# Mutating a nanobody against 5-carboxymethyl-2-hydroxymuconate isomerase

The site on this bacterial isomerase posed a problem of mixed chemistry. Its helices carried acidic, basic and amide side chains beside loops with hydrophobic residues, so a binder had to cover a polar surface without stranding its charges. Every structure here was predicted, and each binding outcome was computed from those models rather than measured.

Target sequence: MPHFIIDCSQDILQQRSPDELMDTVYKAADETGLFAPNDIKVRLQPYQYYRLGTDKRSFLHVFGYIMEGRSKEQKANLSRQICIRLSELLADISFLSVNISDFETATYSNKALIHPENTDKDRHFGL

Starting nanobody: QVQLVESGGGLVQPGRSLRLSCAASGYTLGLFVNAWYRQAPGKQRELVASIRGDDIIEYADSVKGRFTISRDNGKNTVYLQMNSLKPEDTAVYYCNVGRDRYWGQGTQVTVSS

The predicted pose of the binder on its target:
């Protein structure tokens, strides 16, 4: 169940709308084919207060959380493609970065998994 | 430089088979969604089959049970096996990688008596 969380300096929103940034991350993730399109979740949180070294003004970081089982190569490609697409949007950004972390299957839950009967509303059982 | 090269098209009689190949260079096919699209004269391009990076496969209803998509990561190649071909399958077939990202030049498939 992939979640992508965009943390950024608030000045980024003067350059690109939240929708454009979230849509870019969504499309980059979808292009890898690692997830069902309806399972990809993206959200953005701007920060009013932050510090970036001595003289840097802007950042954007994407935290990617995905279910375990993908290879290191697949995860490296996922982070690279998100970073590439965002860099095309944000040519002047001081810090741009992406990481991918796994959820453990044994400790992950969601609404579909807690139902005794699967009513065929969720196509990602067994992930 | 990323390139996709389709092959395997041609003229065949109804009921026969063809196998399309799409060989990629400049990137690793298995790290992206791969698909075959087709465009018949006067029609819009339509999805035929897709294979995701996690190996989930989808087919258009019109080809289910007749066509099979597969991928050989070692050869960096995706295939479309087309069995029981019908005149309605006549089209230019395009290899596609990464949704809208990369397209091949197309290969003609013609099914006629």

Numbering runs sequentially along each chain, without an antibody scheme. Each step mutated the nanobody and was compared with the best design so far.

## Step 1: Gly53 to Phe

Gly53 in CDR2 hydrogen-bonded through its backbone to the target's Gly33 and Gln74. Predicted affinity fell sharply, and no reliable complex emerged. The ring may have been hard to accommodate in this version of the loop.

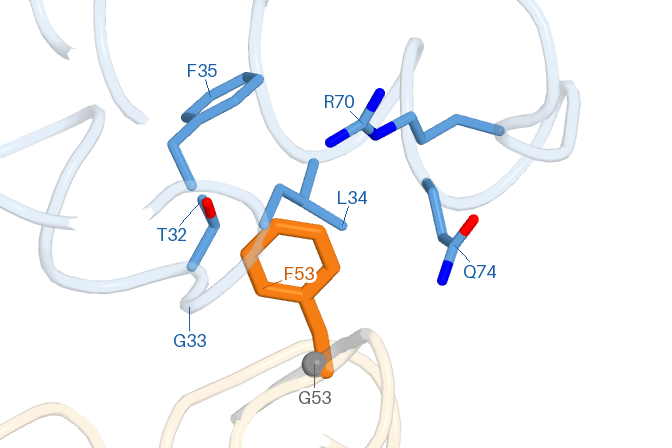
Gly53 to Phe (old side chain gray, new orange), overlaid on the earlier pose near target Gly33 and Gln74 (blue). Dashes in these pictures mark polar contacts in a single prediction; the text follows the consensus of the predictions, so the two can differ.

## Step 2: Arg52 to Lys, Arg99 to Ser, Arg101 to Ile

Arg52 in CDR2 lay against the target's Gly33, Phe35 and Ala36. In CDR3, Arg99 and Arg101 formed salt bridges to target Asp30 and Glu31, respectively. The predicted loss was large, leaving the binding mode uncertain. Removing the charges that faced this acidic patch was a plausible cause.

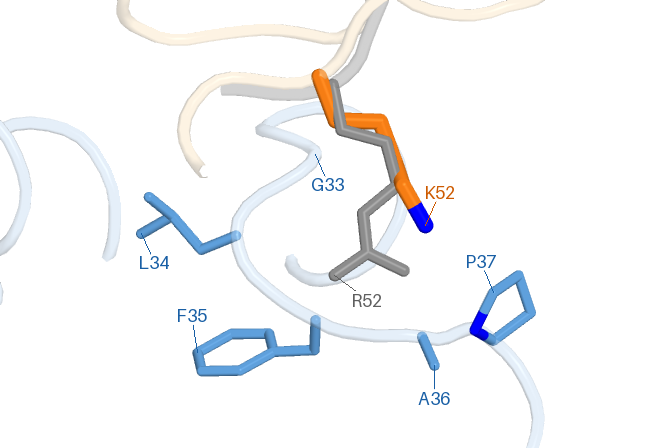
Arg52 to Lys, overlaid on the earlier pose beside target Gly33, Phe35 and Ala36.

## Step 3: Gly53 to Pro

This mutation also replaced the glycine bonded to target Gly33 and Gln74. Predicted affinity dropped steeply, with no dependable pose. Proline lacks an amide hydrogen and restricts the backbone, which probably disturbed the pairing.

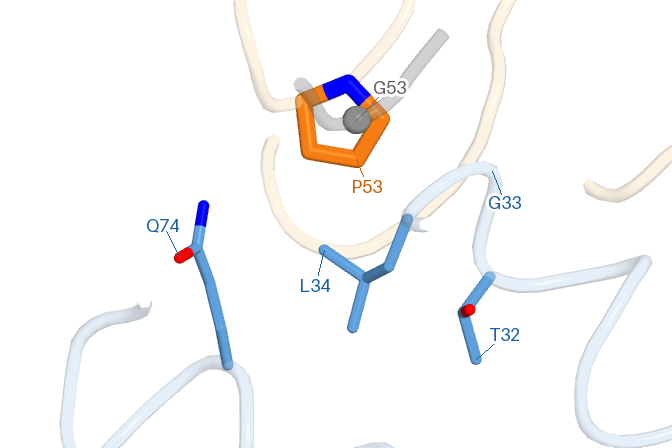
Gly53 to Pro near target Gly33 and Gln74.

## Step 4: Phe32 to Tyr, Gly98 to Pro

Phe32 in CDR1 rested against the target's Glu31 and Gln81, while Gly98 in CDR3 grazed that glutamate. A large predicted loss followed, and the model could not place the nanobody reliably. Either a crowded hydroxyl or a distorted CDR3 could have been responsible.

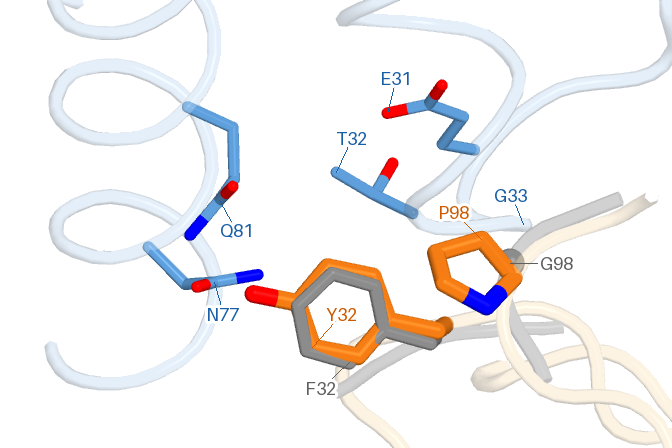
Phe32 to Tyr and Gly98 to Pro, overlaid on the earlier pose near target Glu31 and Gln81.

## Step 5: Arg101 to Lys

Arg101 paired with target Glu31, hydrogen-bonded to Gln81 and sat near the like-charged Arg85. Predicted affinity was essentially unchanged, and arginine stayed. Lysine kept the hydrogen bond but lost the salt bridge. Perhaps in compensation, the binder's Asp100 paired with target Arg85 and its Val33 leaned on target Glu31.

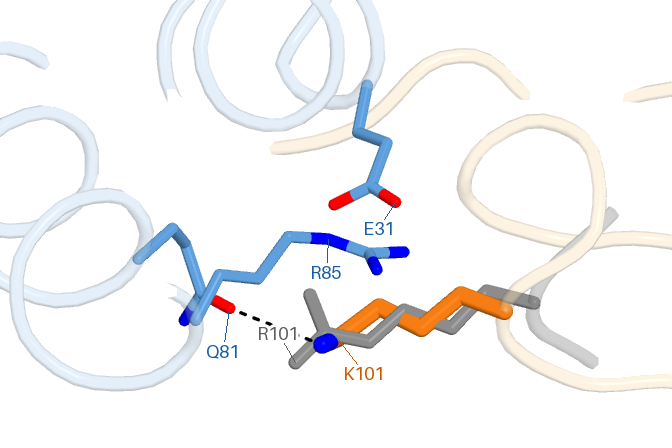
Arg101 to Lys among target Glu31, Gln81 and Arg85.

## Step 6: Leu31 to Glu, Arg52 to Leu

Leu31 in CDR1 nestled against the target's Glu73, Gln74 and Asn77, and Arg52 hydrogen-bonded to the backbone of target Phe35. Predicted affinity fell heavily, and the pose became unreliable. Glutamate may have been repelled by Glu73, while leucine could not supply arginine's side-chain hydrogen bond.

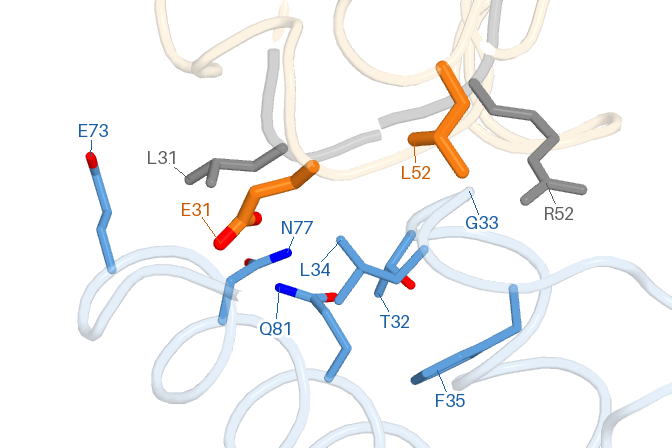
Leu31 to Glu and Arg52 to Leu, overlaid on the earlier pose near target Phe35 and Glu73.

## Step 7: Gly98 to Ala

Gly98 made only glancing contact with the target's Glu31. Predicted affinity rose, and Ala98 was carried forward. Its methyl group packed against the glutamate, probably filling a small gap and perhaps steadying CDR3.

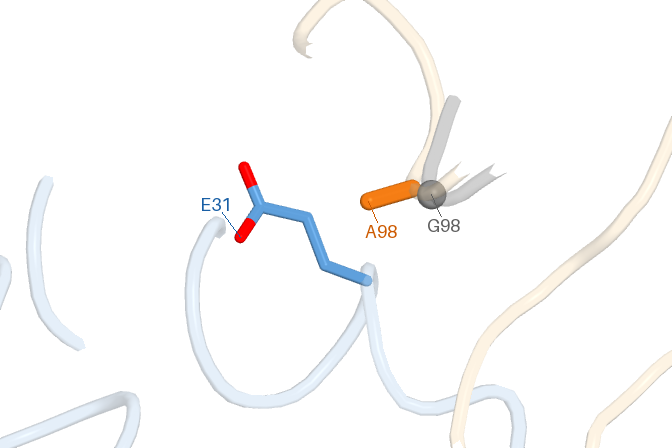
Gly98 to Ala beside target Glu31.

## Step 8: Leu31 to Ile, Arg52 to Ser

Leu31 covered target Glu73, Gln74 and Asn77, and Arg52 now hydrogen-bonded to the backbone of target Gly33. The pair brought a large predicted loss and no trustworthy complex. Isoleucine's earlier branching may have fitted poorly, or serine may have been too short.

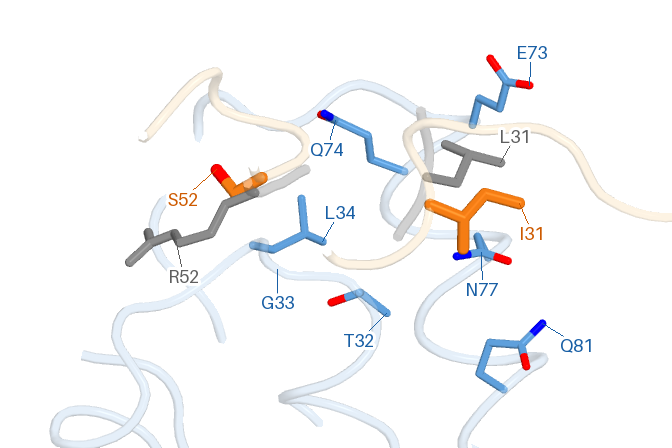
Leu31 to Ile and Arg52 to Ser, overlaid on the earlier pose near target Gly33 and Asn77.

## Step 9: Ala98 to Arg, Arg101 to Tyr

Ala98 touched the target's Glu31, and Arg101 formed salt bridges with both Glu31 and Glu88. Predicted affinity fell far, without a credible pose. Arginine may have overfilled alanine's space, and tyrosine could not replace the charge at 101.

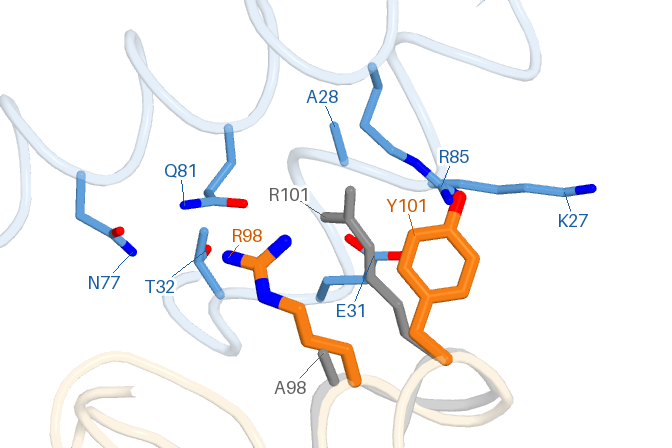
Ala98 to Arg and Arg101 to Tyr, overlaid on the earlier pose near target Glu31 and Arg85.

## Step 10: Gly53 to Phe

With Ala98 now present, Gly53 still paired with the backbone of target Gly33. The predicted loss was again large. Phenylalanine reached target Leu34 and Gln74, but binder residues 53 and 54 both lost their bonds to Gly33, and Arg99 lost its packing against target Asp30. The ring's contacts apparently could not compensate.

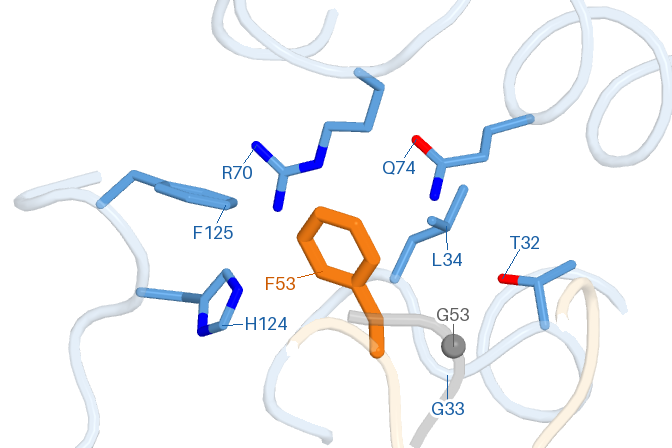
Gly53 to Phe near target Gly33, Leu34 and Gln74.

## Step 11: Thr28 to Pro, Asp54 to Gly

Thr28 in CDR1 had no persistent target contact, whereas Asp54 in CDR2 bonded backbone to backbone with target Gly33. Together the mutations gave a predicted gain, and both were kept. Gly54 gave up that bond and Pro28 merely brushed target Glu73, but the binder's Tyr27 now packed against and hydrogen-bonded to target Asn77. Proline may have preorganized CDR1, though neither mutation was tested alone.

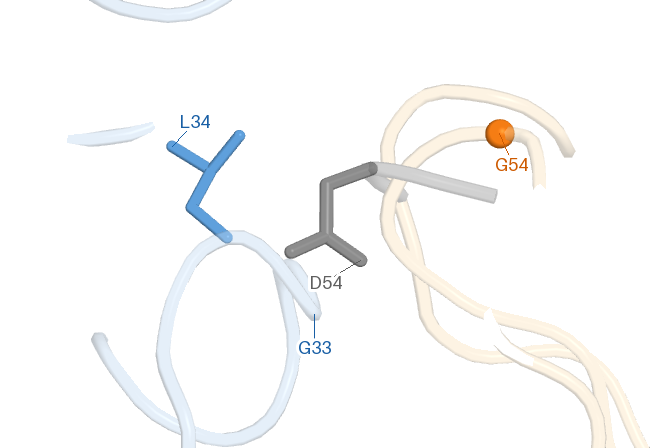
Asp54 to Gly beside target Gly33 and Leu34.

## Step 12: Tyr27 to Gln, Leu31 to Arg, Gly53 to Tyr

Tyr27 and Leu31 both engaged target Asn77, and Gly53 held target Gly33. Predicted affinity declined steeply. The pose shifted: Gln27 left Asn77, Arg31 approached the target's like-charged Arg80, and Tyr53 met target Leu34, Arg70 and Gln74 without the Gly33 bond. Any of these disruptions could have contributed.

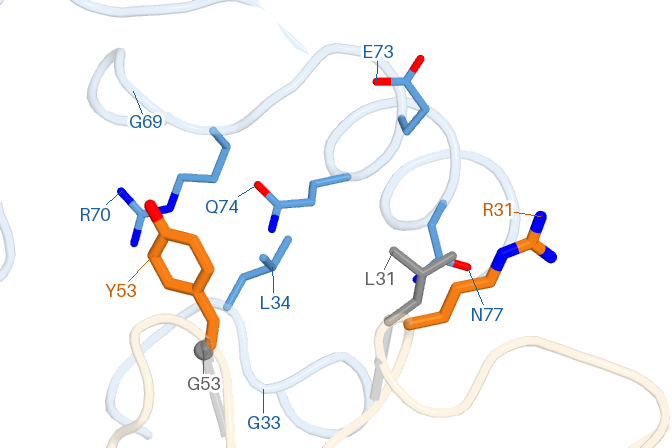
Leu31 to Arg and Gly53 to Tyr near target Leu34, Arg70, Gln74 and Asn77.

## Step 13: Pro28 to Val, Val33 to Thr, Arg101 to Lys

Pro28 skimmed target Glu73, Val33 in CDR1 paired with the backbone of target Glu31, and Arg101 bridged Glu31 and Glu88. The result was a large predicted loss with an unresolved binding mode. Lysine had been tolerated earlier, which cast suspicion on the CDR1 mutations, although the background had since changed.

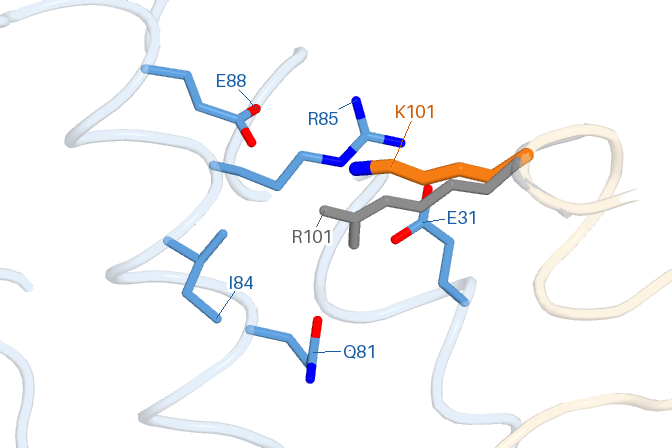
Arg101 to Lys, overlaid on the earlier pose near target Glu31 and Glu88.

## Step 14: Leu31 to Phe

Leu31 fitted against the target's Glu73, Gln74 and Asn77. Predicted affinity fell. Phenylalanine preserved the backbone bond to Asn77 but lost contact with Gln74, suggesting that a flat ring matched this surface less well.

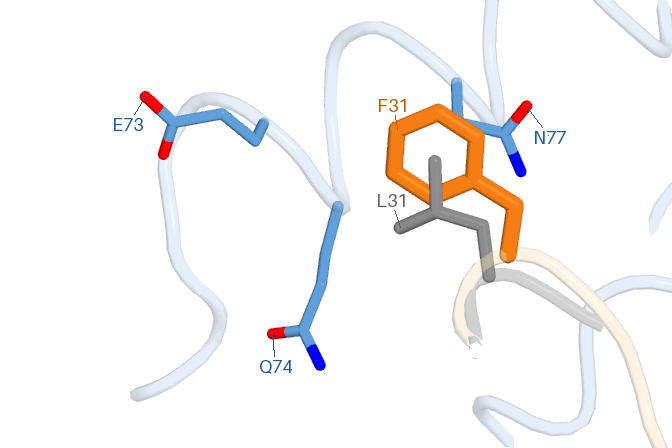
Leu31 to Phe against target Glu73, Gln74 and Asn77.

## Step 15: Leu29 to Ile, Gly53 to Tyr, Ile56 to Val

Leu29 in CDR1 and Ile56 in CDR2 lacked lasting target contacts, while Gly53 paired with target Gly33. Predicted affinity rose, and all three mutations were retained. Tyr53 kept that pairing, packed against target Leu34, Arg70 and Gln74, and hydrogen-bonded to the backbone of Gly69. These contacts plausibly helped, but Ile29 and Val56, still away from the target, may have contributed by shaping the loops.

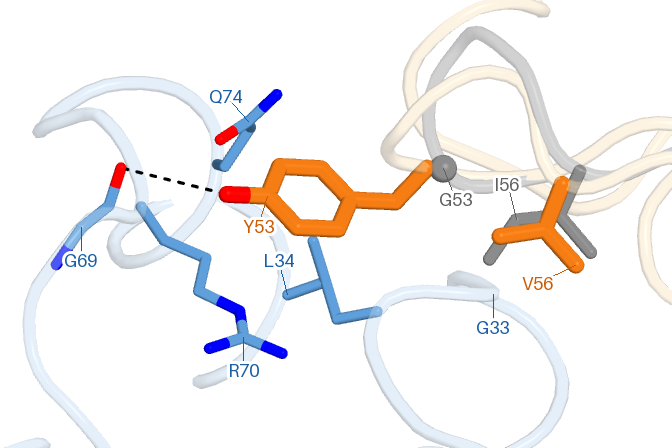
Gly53 to Tyr and Ile56 to Val near target Gly33, Leu34, Gly69 and Arg70.

## Step 16: Tyr27 to Trp, Leu31 to Asp, Tyr53 to Phe

Tyr27 bonded to target Asn77, Leu31 spanned target Glu73, Gln74 and Asn77, and Tyr53 reached target Gly69. A large predicted loss resulted. Trp27 traded Asn77 for target Arg80, Asp31 held only Asn77, and Phe53 kept its packing but lost the Gly69 bond. The binder's Arg101 also lost its bond to target Gln81, so the damage was probably shared.

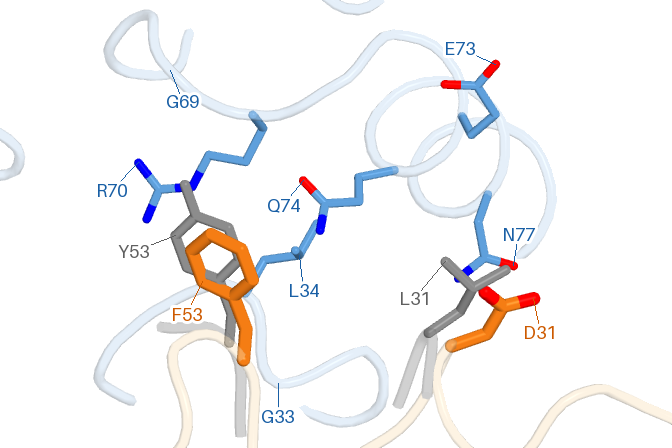
Tyr53 to Phe and Leu31 to Asp near target Gly69, Glu73 and Asn77.

## The resulting design and the target's preferences

The best design came from step 15 and carried Pro28, Ile29, Tyr53, Gly54, Val56 and Ala98. Its predicted affinity was far above the starting nanobody's, with a confidently modelled interface.

Final nanobody: QVQLVESGGGLVQPGRSLRLSCAASGYPIGLFVNAWYRQAPGKQRELVASIRYGDVIEYADSVKGRFTISRDNGKNTVYLQMNSLKPEDTAVYYCNVARDRYWGQGTQVTVSS

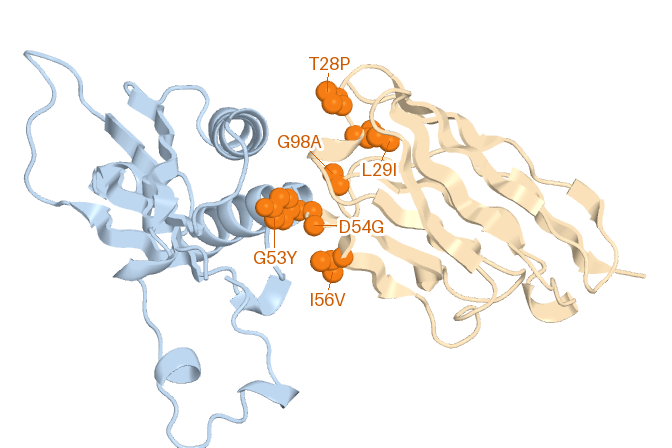
The final complex, with the target pale blue, the binder pale orange and mutated side chains as orange spheres.

The predictions favored backbone pairing from the binder's Val33 to target Glu31 and from binder position 53 to target Gly33. Tyrosine suited 53 when that pairing survived, adding both packing and a hydrogen bond. In CDR1, they favored Leu31 against the helix bearing target Asn77, with Tyr27 bonded to that residue and Phe32 against target Glu31 and Gln81. In CDR3, they favored a small alanine at 98 and positive charges at 99 and 101, facing the target's Asp30 and Glu31.

Proline at 53 and phenylalanine at 31 or 53 brought predicted losses on their own. Charged residues at 31, proline or arginine at 98, and replacements of Arg52 also looked best avoided, though that evidence came only from combined mutations.